Engineer: The target is a BON domain-containing protein from Ahrensia. Its site is mainly a helical face, with adjoining loops and a short stretch of strand.

The target sequence is: MVYKEPEFFGEPAGAAKGYEAKLEAQIAEALAVDGRVDAVDVEVTVTSGGHVILSGYLSQATEVQRCLDIASAVNGVENVQSHISIRVSNIVPE

The starting minibinder, 91 residues long, is: HMSMQQMQRMQRMMMIQRTQRKIKKLIKILKLHLRNMQRFMQEAQEEIAEGKASPEMRREYMELQRELIEIYFTLMKLLRMAQRELRMLLQ

Backbone model:
Amino acid sequence: MVYKEPEFFGEPAGAAKGYEAKLEAQIAEALAVDGRVDAVDVEVTVTSGGHVILSGYLSQATEVQRCLDIASAVNGVENVQSHISIRVSNIVPE
Amino acid sequence: HMSMQQMQRMQRMMMIQRTQRKIKKLIKILKLHLRNMQRFMQEAQEEIAEGKASPEMRREYMELQRELIEIYFTLMKLLRMAQRELRMLLQ
Repeated sequence: MVYKEPEFFGEPAGAAKGYEAKLEAQIAEALAVDGRVDAVDVEVTVTSGGHVILSGYLSQATEVQRCLDIASAVNGVENVQSHISIRVSNIVPE
Repeated sequence: HMSMQQMQRMQRMMMIQRTQRKIKKLIKILKLHLRNMQRFMQEAQEEIAEGKASPEMRREYMELQRELIEIYFTLMKLLRMAQRELRMLLQ
């Protein structure tokens, strides 16, 4: 049998996204277990190559770097970007 | 002026609300994880059935399935712990 290039339909693109799903769940778990942050309103998006975007809301700007550090420590994460907003009712911490 | 008892009740209510939000978040994470895991397993099985998965890919898919199931049970443990914490707070 001759190896052929994957076709877009029915090819491993869907099954290959299982690796992104694993990484997303591992980051969400790590954020949930760390007692130093309240990450309930933080959303995790993982794209191919271990590129992670954290979005949503935090009440304190100091928590942003902690969430980035937590996500960066997960095996398979290549880089992490913050698109997190500070909630309007909480004035930007100094 | 709030009394000591009023402050303690307010703190307890804040802890209850925080724990309820954590539970809701864990349920949301679990629902998404289950959906993603089911989609992965279905698509991997279809690729295998169609002869599009090499032996190496099949081994990788089996290992990934095992890892996704392990994460599911870890998330369930976290949810049960948060639910227990809420019950303790409501006593």

How do the two meet?

Analyst: Every structure and binding effect here is computed, not measured. The binder lays two helices across the site. At one end, the target offers small residues such as Gly14, Ala15 and Gly18. At the other, its Val40 lies among the acidic Asp38, Asp41 and Glu43. Each step is made on the best design so far, the incumbent, and compared with it.

Engineer: What do Ile71Asn and Leu75Val do together?

Analyst: They greatly reduce predicted binding. On the binder's second helix, Ile71 rests against target Lys22 and Gln26, and Leu75 against target Glu29. Afterward the pose differs, with Asn71 only grazing target Glu29 and Val75 grazing target Glu29 and Val33. Losing nonpolar bulk probably loosens the fit, though neither edit can be blamed alone.

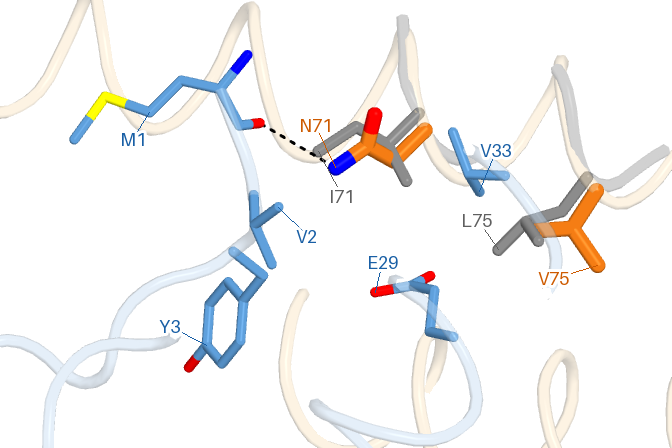
Ile71Asn and Leu75Val near target Glu29 and Val33, with the old binder laid onto the new pose, old side chains gray, new ones orange and target residues blue. Dashes in these pictures mark polar contacts in a single prediction; the text goes by what most predictions agree on, which may be fewer bonds.

Engineer: What about Lys52Arg?

Analyst: Predicted binding is essentially unchanged. This binder loop position keeps its positive charge, and neither side chain makes lasting contact with the target. The starting design remains the incumbent.

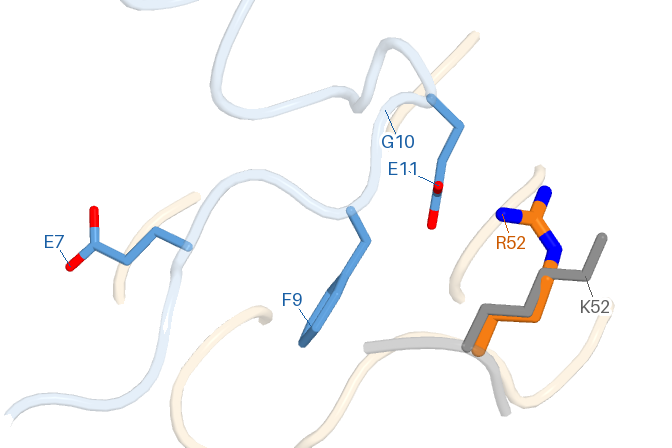
Lys52Arg, shown with target Glu7, Phe9, Gly10 and Glu11.

Engineer: How does Phe40Val fare?

Analyst: It is far inferior by the score. Phe40, on the binder's first helix, lies against target Gly18, while valine only brushes target Gly14 and Gly18. Glycines leave backbone exposed for a broad ring to cover, and valine is probably too short to do so. A new contact between binder Tyr61 and target Pro12 does not compensate.

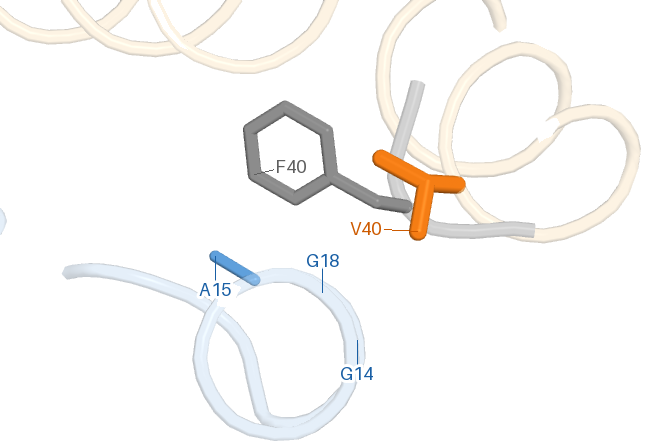
Phe40Val with target Gly14, Ala15 and Gly18.

Engineer: And Arg21Met with Asn36Phe?

Analyst: That pair is expected to hurt badly. In the incumbent's first helix, Arg21 forms salt bridges with target Asp38 and Asp41 and leans on target Val40, while Asn36 skims target Ala21 and Glu24. The variant cannot be placed reliably, so its contacts are unknown. Either the lost charge or the added ring could be responsible.

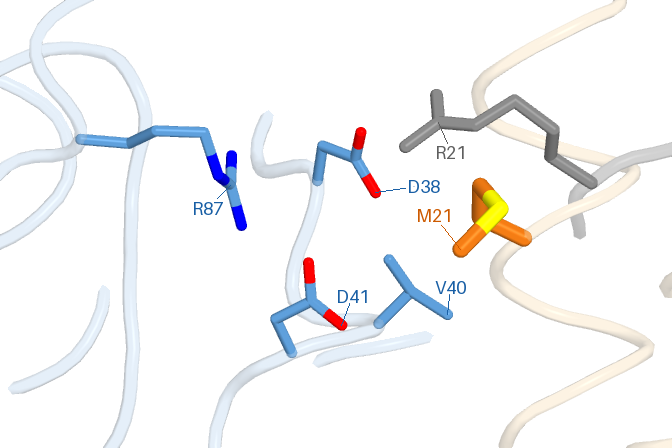
Arg21Met with target Asp38, Val40, Asp41 and Arg87.

Engineer: What happens with Arg21Tyr alone?

Analyst: Predicted binding is sharply reduced. Tyrosine still lies against target Asp38 and Val40 but cannot form the salt bridges. Binder Lys25 also loses its hydrogen bonds to the backbone of target Val40 and Val42. The acidic loop seems to favor a positive partner, even with the target's own Arg87 nearby.

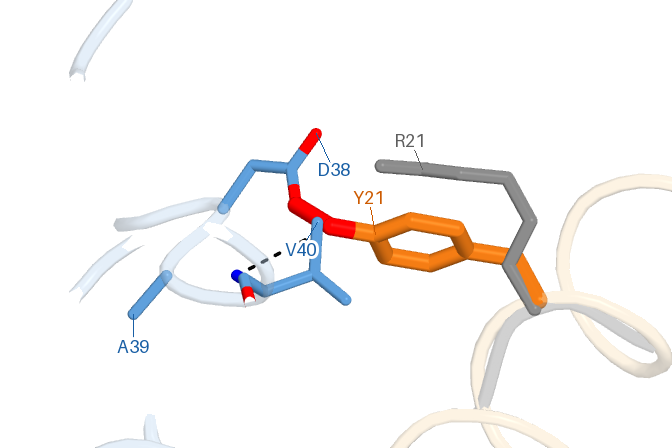
Arg21Tyr with target Asp38, Ala39 and Val40, the old binder laid onto the new pose.

Engineer: How does Glu60Asp compare?

Analyst: It is about level by the score and is not kept. Glu60, on the binder's second helix, hydrogen-bonds to target Tyr19, whereas the shorter aspartate has no stable contact. That bond appears to contribute little.

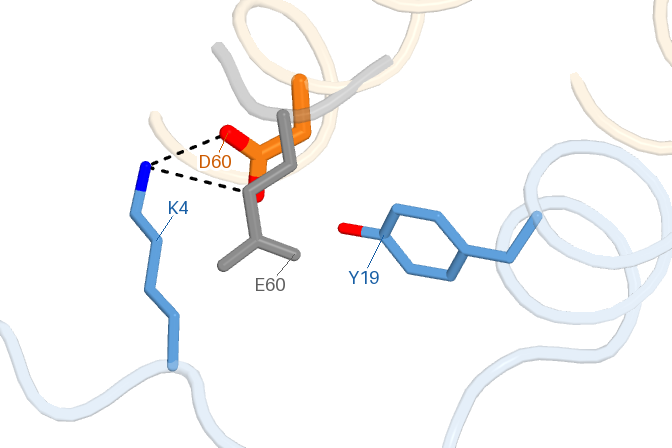
Glu60Asp with target Lys4 and Tyr19.

Engineer: What does Glu47Arg do?

Analyst: It is expected to hurt. Late in the binder's first helix, Glu47 hardly reaches target Pro12 and Ala13, while arginine settles against target Gly14. Binder Glu43 trades its contact with that glycine for a salt bridge to target Lys17, and binder Glu60 meets target Ala15. However, binder Met57 leaves target Pro12, and binder Lys25 loses its backbone bond to target Val40. The rearrangement may cost more than it gains.

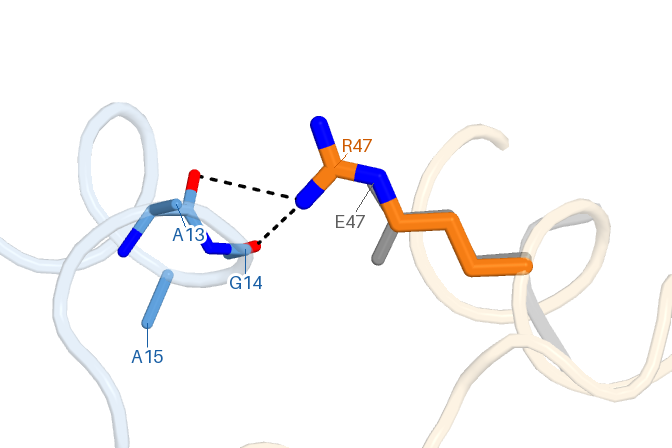
Glu47Arg with target Ala13, Gly14 and Ala15, the old binder laid onto the new pose.

Engineer: What comes of Lys25Ala?

Analyst: Predicted binding is improved, and this variant becomes the incumbent. On the binder's first helix, Lys25 touches target Val40, hydrogen-bonds to the backbone of target Val40 and Val42, and pairs with target Glu43. Alanine keeps only the packing against Val40. Elsewhere, binder Lys22 meets target Val33, and binder Glu43 gains a salt bridge to target Lys17. Perhaps lysine's bonds do not repay the cost of confining a flexible, charged side chain, while alanine fits closely and favors a helix.

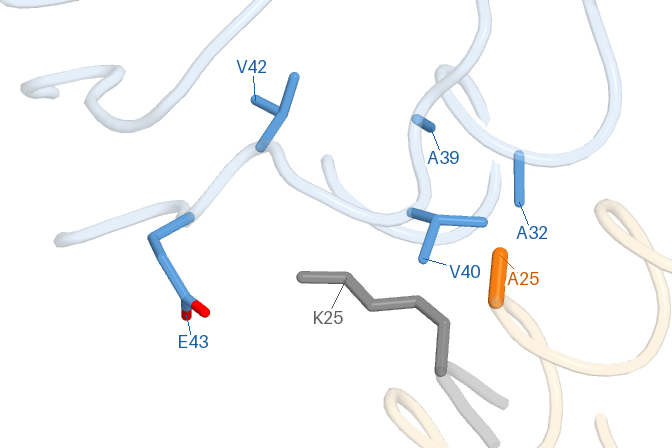
Lys25Ala with target Val40, Val42 and Glu43.

Engineer: How about Lys22Trp with Phe40Tyr?

Analyst: The pair is far inferior to the new incumbent by the score. On the binder's first helix, Lys22 rests on target Val33, but tryptophan only skims target Ala32 and Val33. Binder Phe40 covers target Gly14, Lys17 and Gly18, and tyrosine retains just the glycines. The bulky tryptophan or the added hydroxyl may fit poorly, but this step cannot separate them.

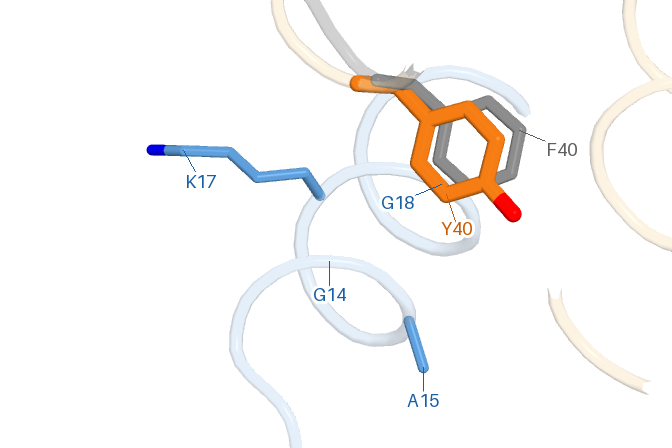
Phe40Tyr with target Gly14, Ala15, Lys17 and Gly18.

Engineer: And Arg18Lys with Lys52Arg?

Analyst: This variant is superior by the score, so both edits are carried forward. Arg18, on the binder's first helix, scarcely reaches target Gly35, whereas lysine sits against that loop residue and hydrogen-bonds to its backbone. Binder position 52 still has no lasting contact, and the contacts that binder Lys22 and Glu43 gained with Lys25Ala drop away. Since Lys52Arg alone makes little difference in the starting design, Arg18Lys is the likelier contributor.

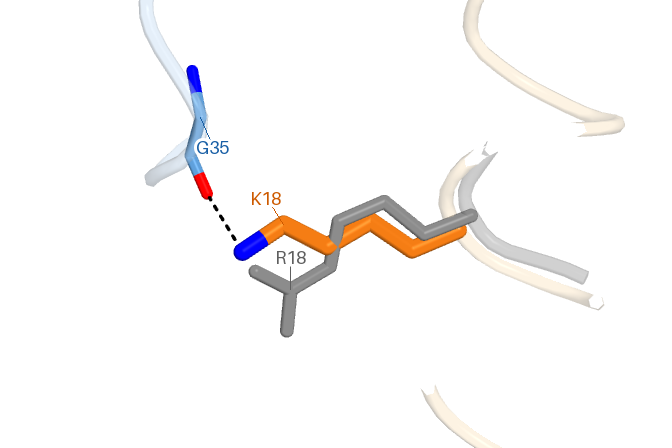
Arg18Lys with target Gly35.

Engineer: What follows from Leu26Glu and Tyr61Phe?

Analyst: Predicted binding is greatly reduced. In the incumbent, Leu26 on the first helix brushes target Ala32, and Tyr61 on the second lies over target Gly14 and Ala15. The variant has no dependable pose, so contacts cannot explain the result. A new negative charge near an acidic surface could matter, as could the missing hydroxyl.

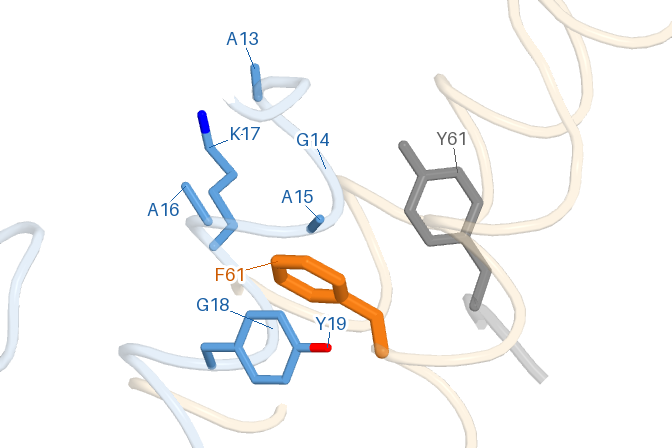
Tyr61Phe with target residues Ala13 through Tyr19, the variant laid onto the earlier design's pose.

Engineer: How do Lys22Met and Thr74Ser fare?

Analyst: They roughly tie with the incumbent by the score, and it stays. Binder Lys22 now only grazes target Ala32, and methionine adds just a faint touch on target Val33. At position 74 on the binder's second helix, threonine and serine both barely reach target Glu29. Both positions look peripheral.

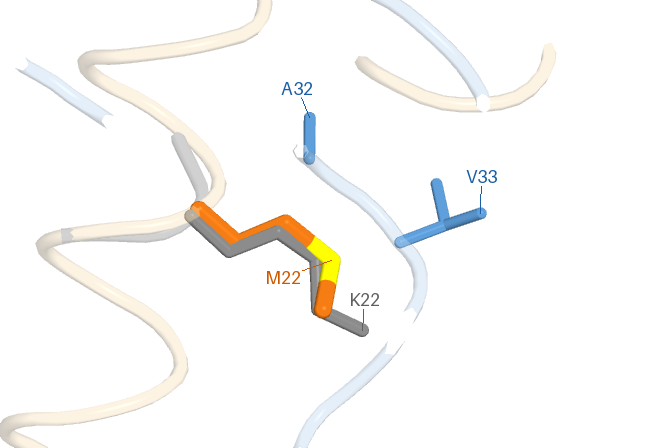
Lys22Met with target Ala32 and Val33.

Engineer: What if Lys22Met comes with Leu78His?

Analyst: Predicted binding is about the same, and neither edit is kept. Binder Met22 again skims target Ala32 and Val33. On the binder's second helix, His78 preserves leucine's packing against target Glu29 and Val33 and adds a hydrogen bond to that glutamate. Binder Ile71 also picks up target Gln26. The new bond may merely replace bonds to water.

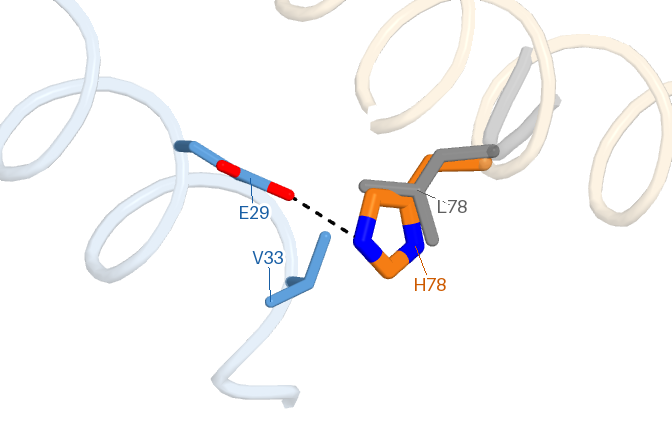
Leu78His with target Glu29 and Val33.

Engineer: What is the effect of Phe40Asn?

Analyst: It is expected to hurt severely. The ring's packing over target Gly14, Lys17 and Gly18 gives way to glancing contact with the glycines. Binder Glu43 also comes away from target Ala13 and Lys17, and binder Glu47 loses a hydrogen bond to the backbone of target Gly14. Nonpolar valine and polar asparagine both fall well short here, which suggests that the ring's size and shape matter.

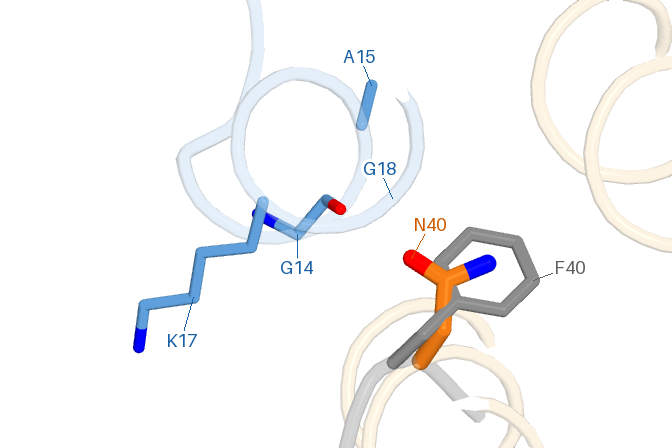
Phe40Asn with target Gly14, Ala15, Lys17 and Gly18.

Engineer: And Glu43Met in the binder?

Analyst: That leaves predicted binding practically unchanged, so the incumbent stands. From the first helix, both side chains lie against target Ala13, Gly14 and Lys17, suggesting that reach matters more than charge. Target Lys17 gains a hydrogen bond from binder Asn36 and contact with binder Arg39, though the latter brings two positive charges together.

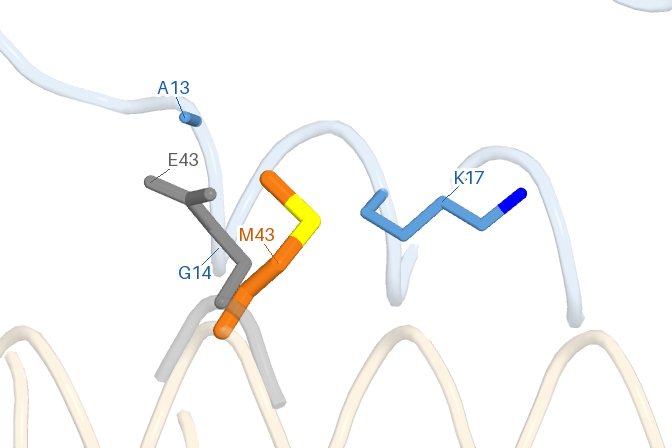
Glu43Met with target Ala13, Gly14 and Lys17.

Engineer: What does Thr74Ser do on its own?

Analyst: It is about even by the score and is not adopted. Threonine hardly touches target Glu29, while serine this time hydrogen-bonds to it. The bond is absent when the same edit accompanies Lys22Met, so it may be marginal.

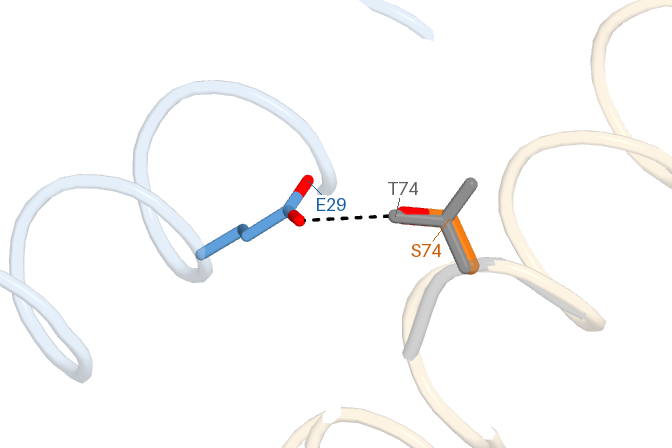
Thr74Ser with target Glu29.

Engineer: How about Leu32Arg with Arg80Gln?

Analyst: Together they are expected neither to help nor to hurt much. On the binder's first helix, Leu32 only brushes target Glu24. Arginine lies against it, forms a salt bridge with it and hydrogen-bonds to the backbone of target Val44. Position 80, on the binder's second helix, has no stable contact either way. Binder Lys22 regains target Val33, but binder Lys28 loses its salt bridge to target Glu43, so gains and losses may cancel. The incumbent stays.

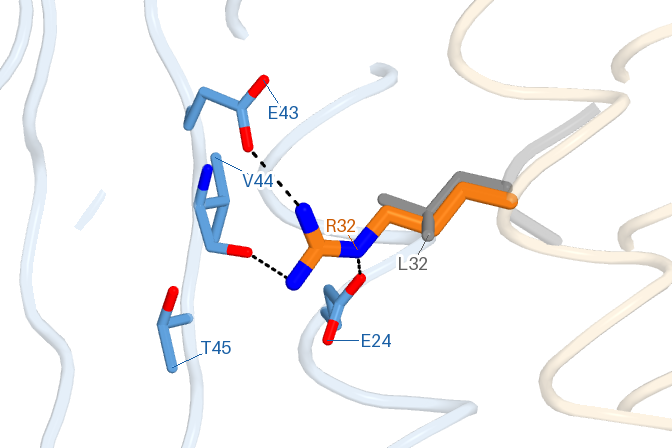
Leu32Arg with target Glu24, Glu43, Val44 and Thr45.

Engineer: Which design is best overall?

Analyst: The one carrying Arg18Lys, Lys25Ala and Lys52Arg. It is far superior to the start by the score, and its interface is predicted with confidence.

Its sequence is: HMSMQQMQRMQRMMMIQKTQRKIKALIKILKLHLRNMQRFMQEAQEEIAEGRASPEMRREYMELQRELIEIYFTLMKLLRMAQRELRMLLQ

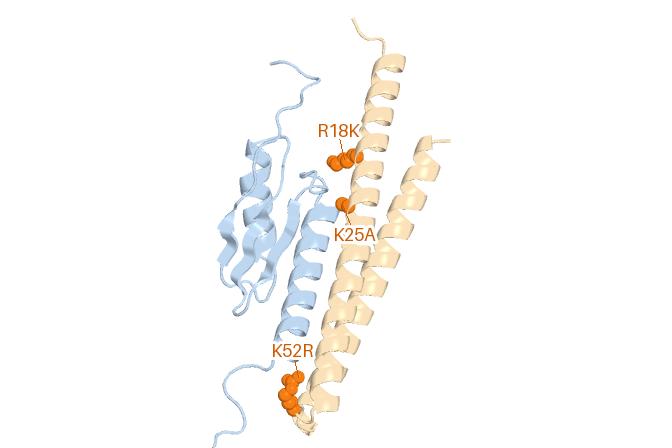
The whole final complex, with the target pale blue, the binder pale orange and side chains that differ from the start as orange spheres.

Engineer: What does this target want from a binder?

Analyst: On the binder's first helix, the predictions favor phenylalanine at 40 to cover target Gly14 and Gly18, and arginine at 21 to pair with target Asp38 and Asp41. They also favor a small alanine at 25 against target Val40, and probably lysine at 18 to reach the backbone of target Gly35. On the second helix, they favor keeping the bulky, nonpolar Ile71 and Leu75 against target Lys22 and Glu29, although the evidence covers only the pair.

They disfavor shrinking binder Phe40, removing the charge of binder Arg21 and putting arginine at binder position 47. Lys22Trp with Phe40Tyr and Leu26Glu with Tyr61Phe are disfavored as combinations. Binder positions 32, 43, 60, 74 and 78 tolerate the replacements tried, but the variants with extra polar bonds there bring no clear predicted gain. What the predictions favor is close packing along the target's helix and a well-placed positive charge at its acidic loop.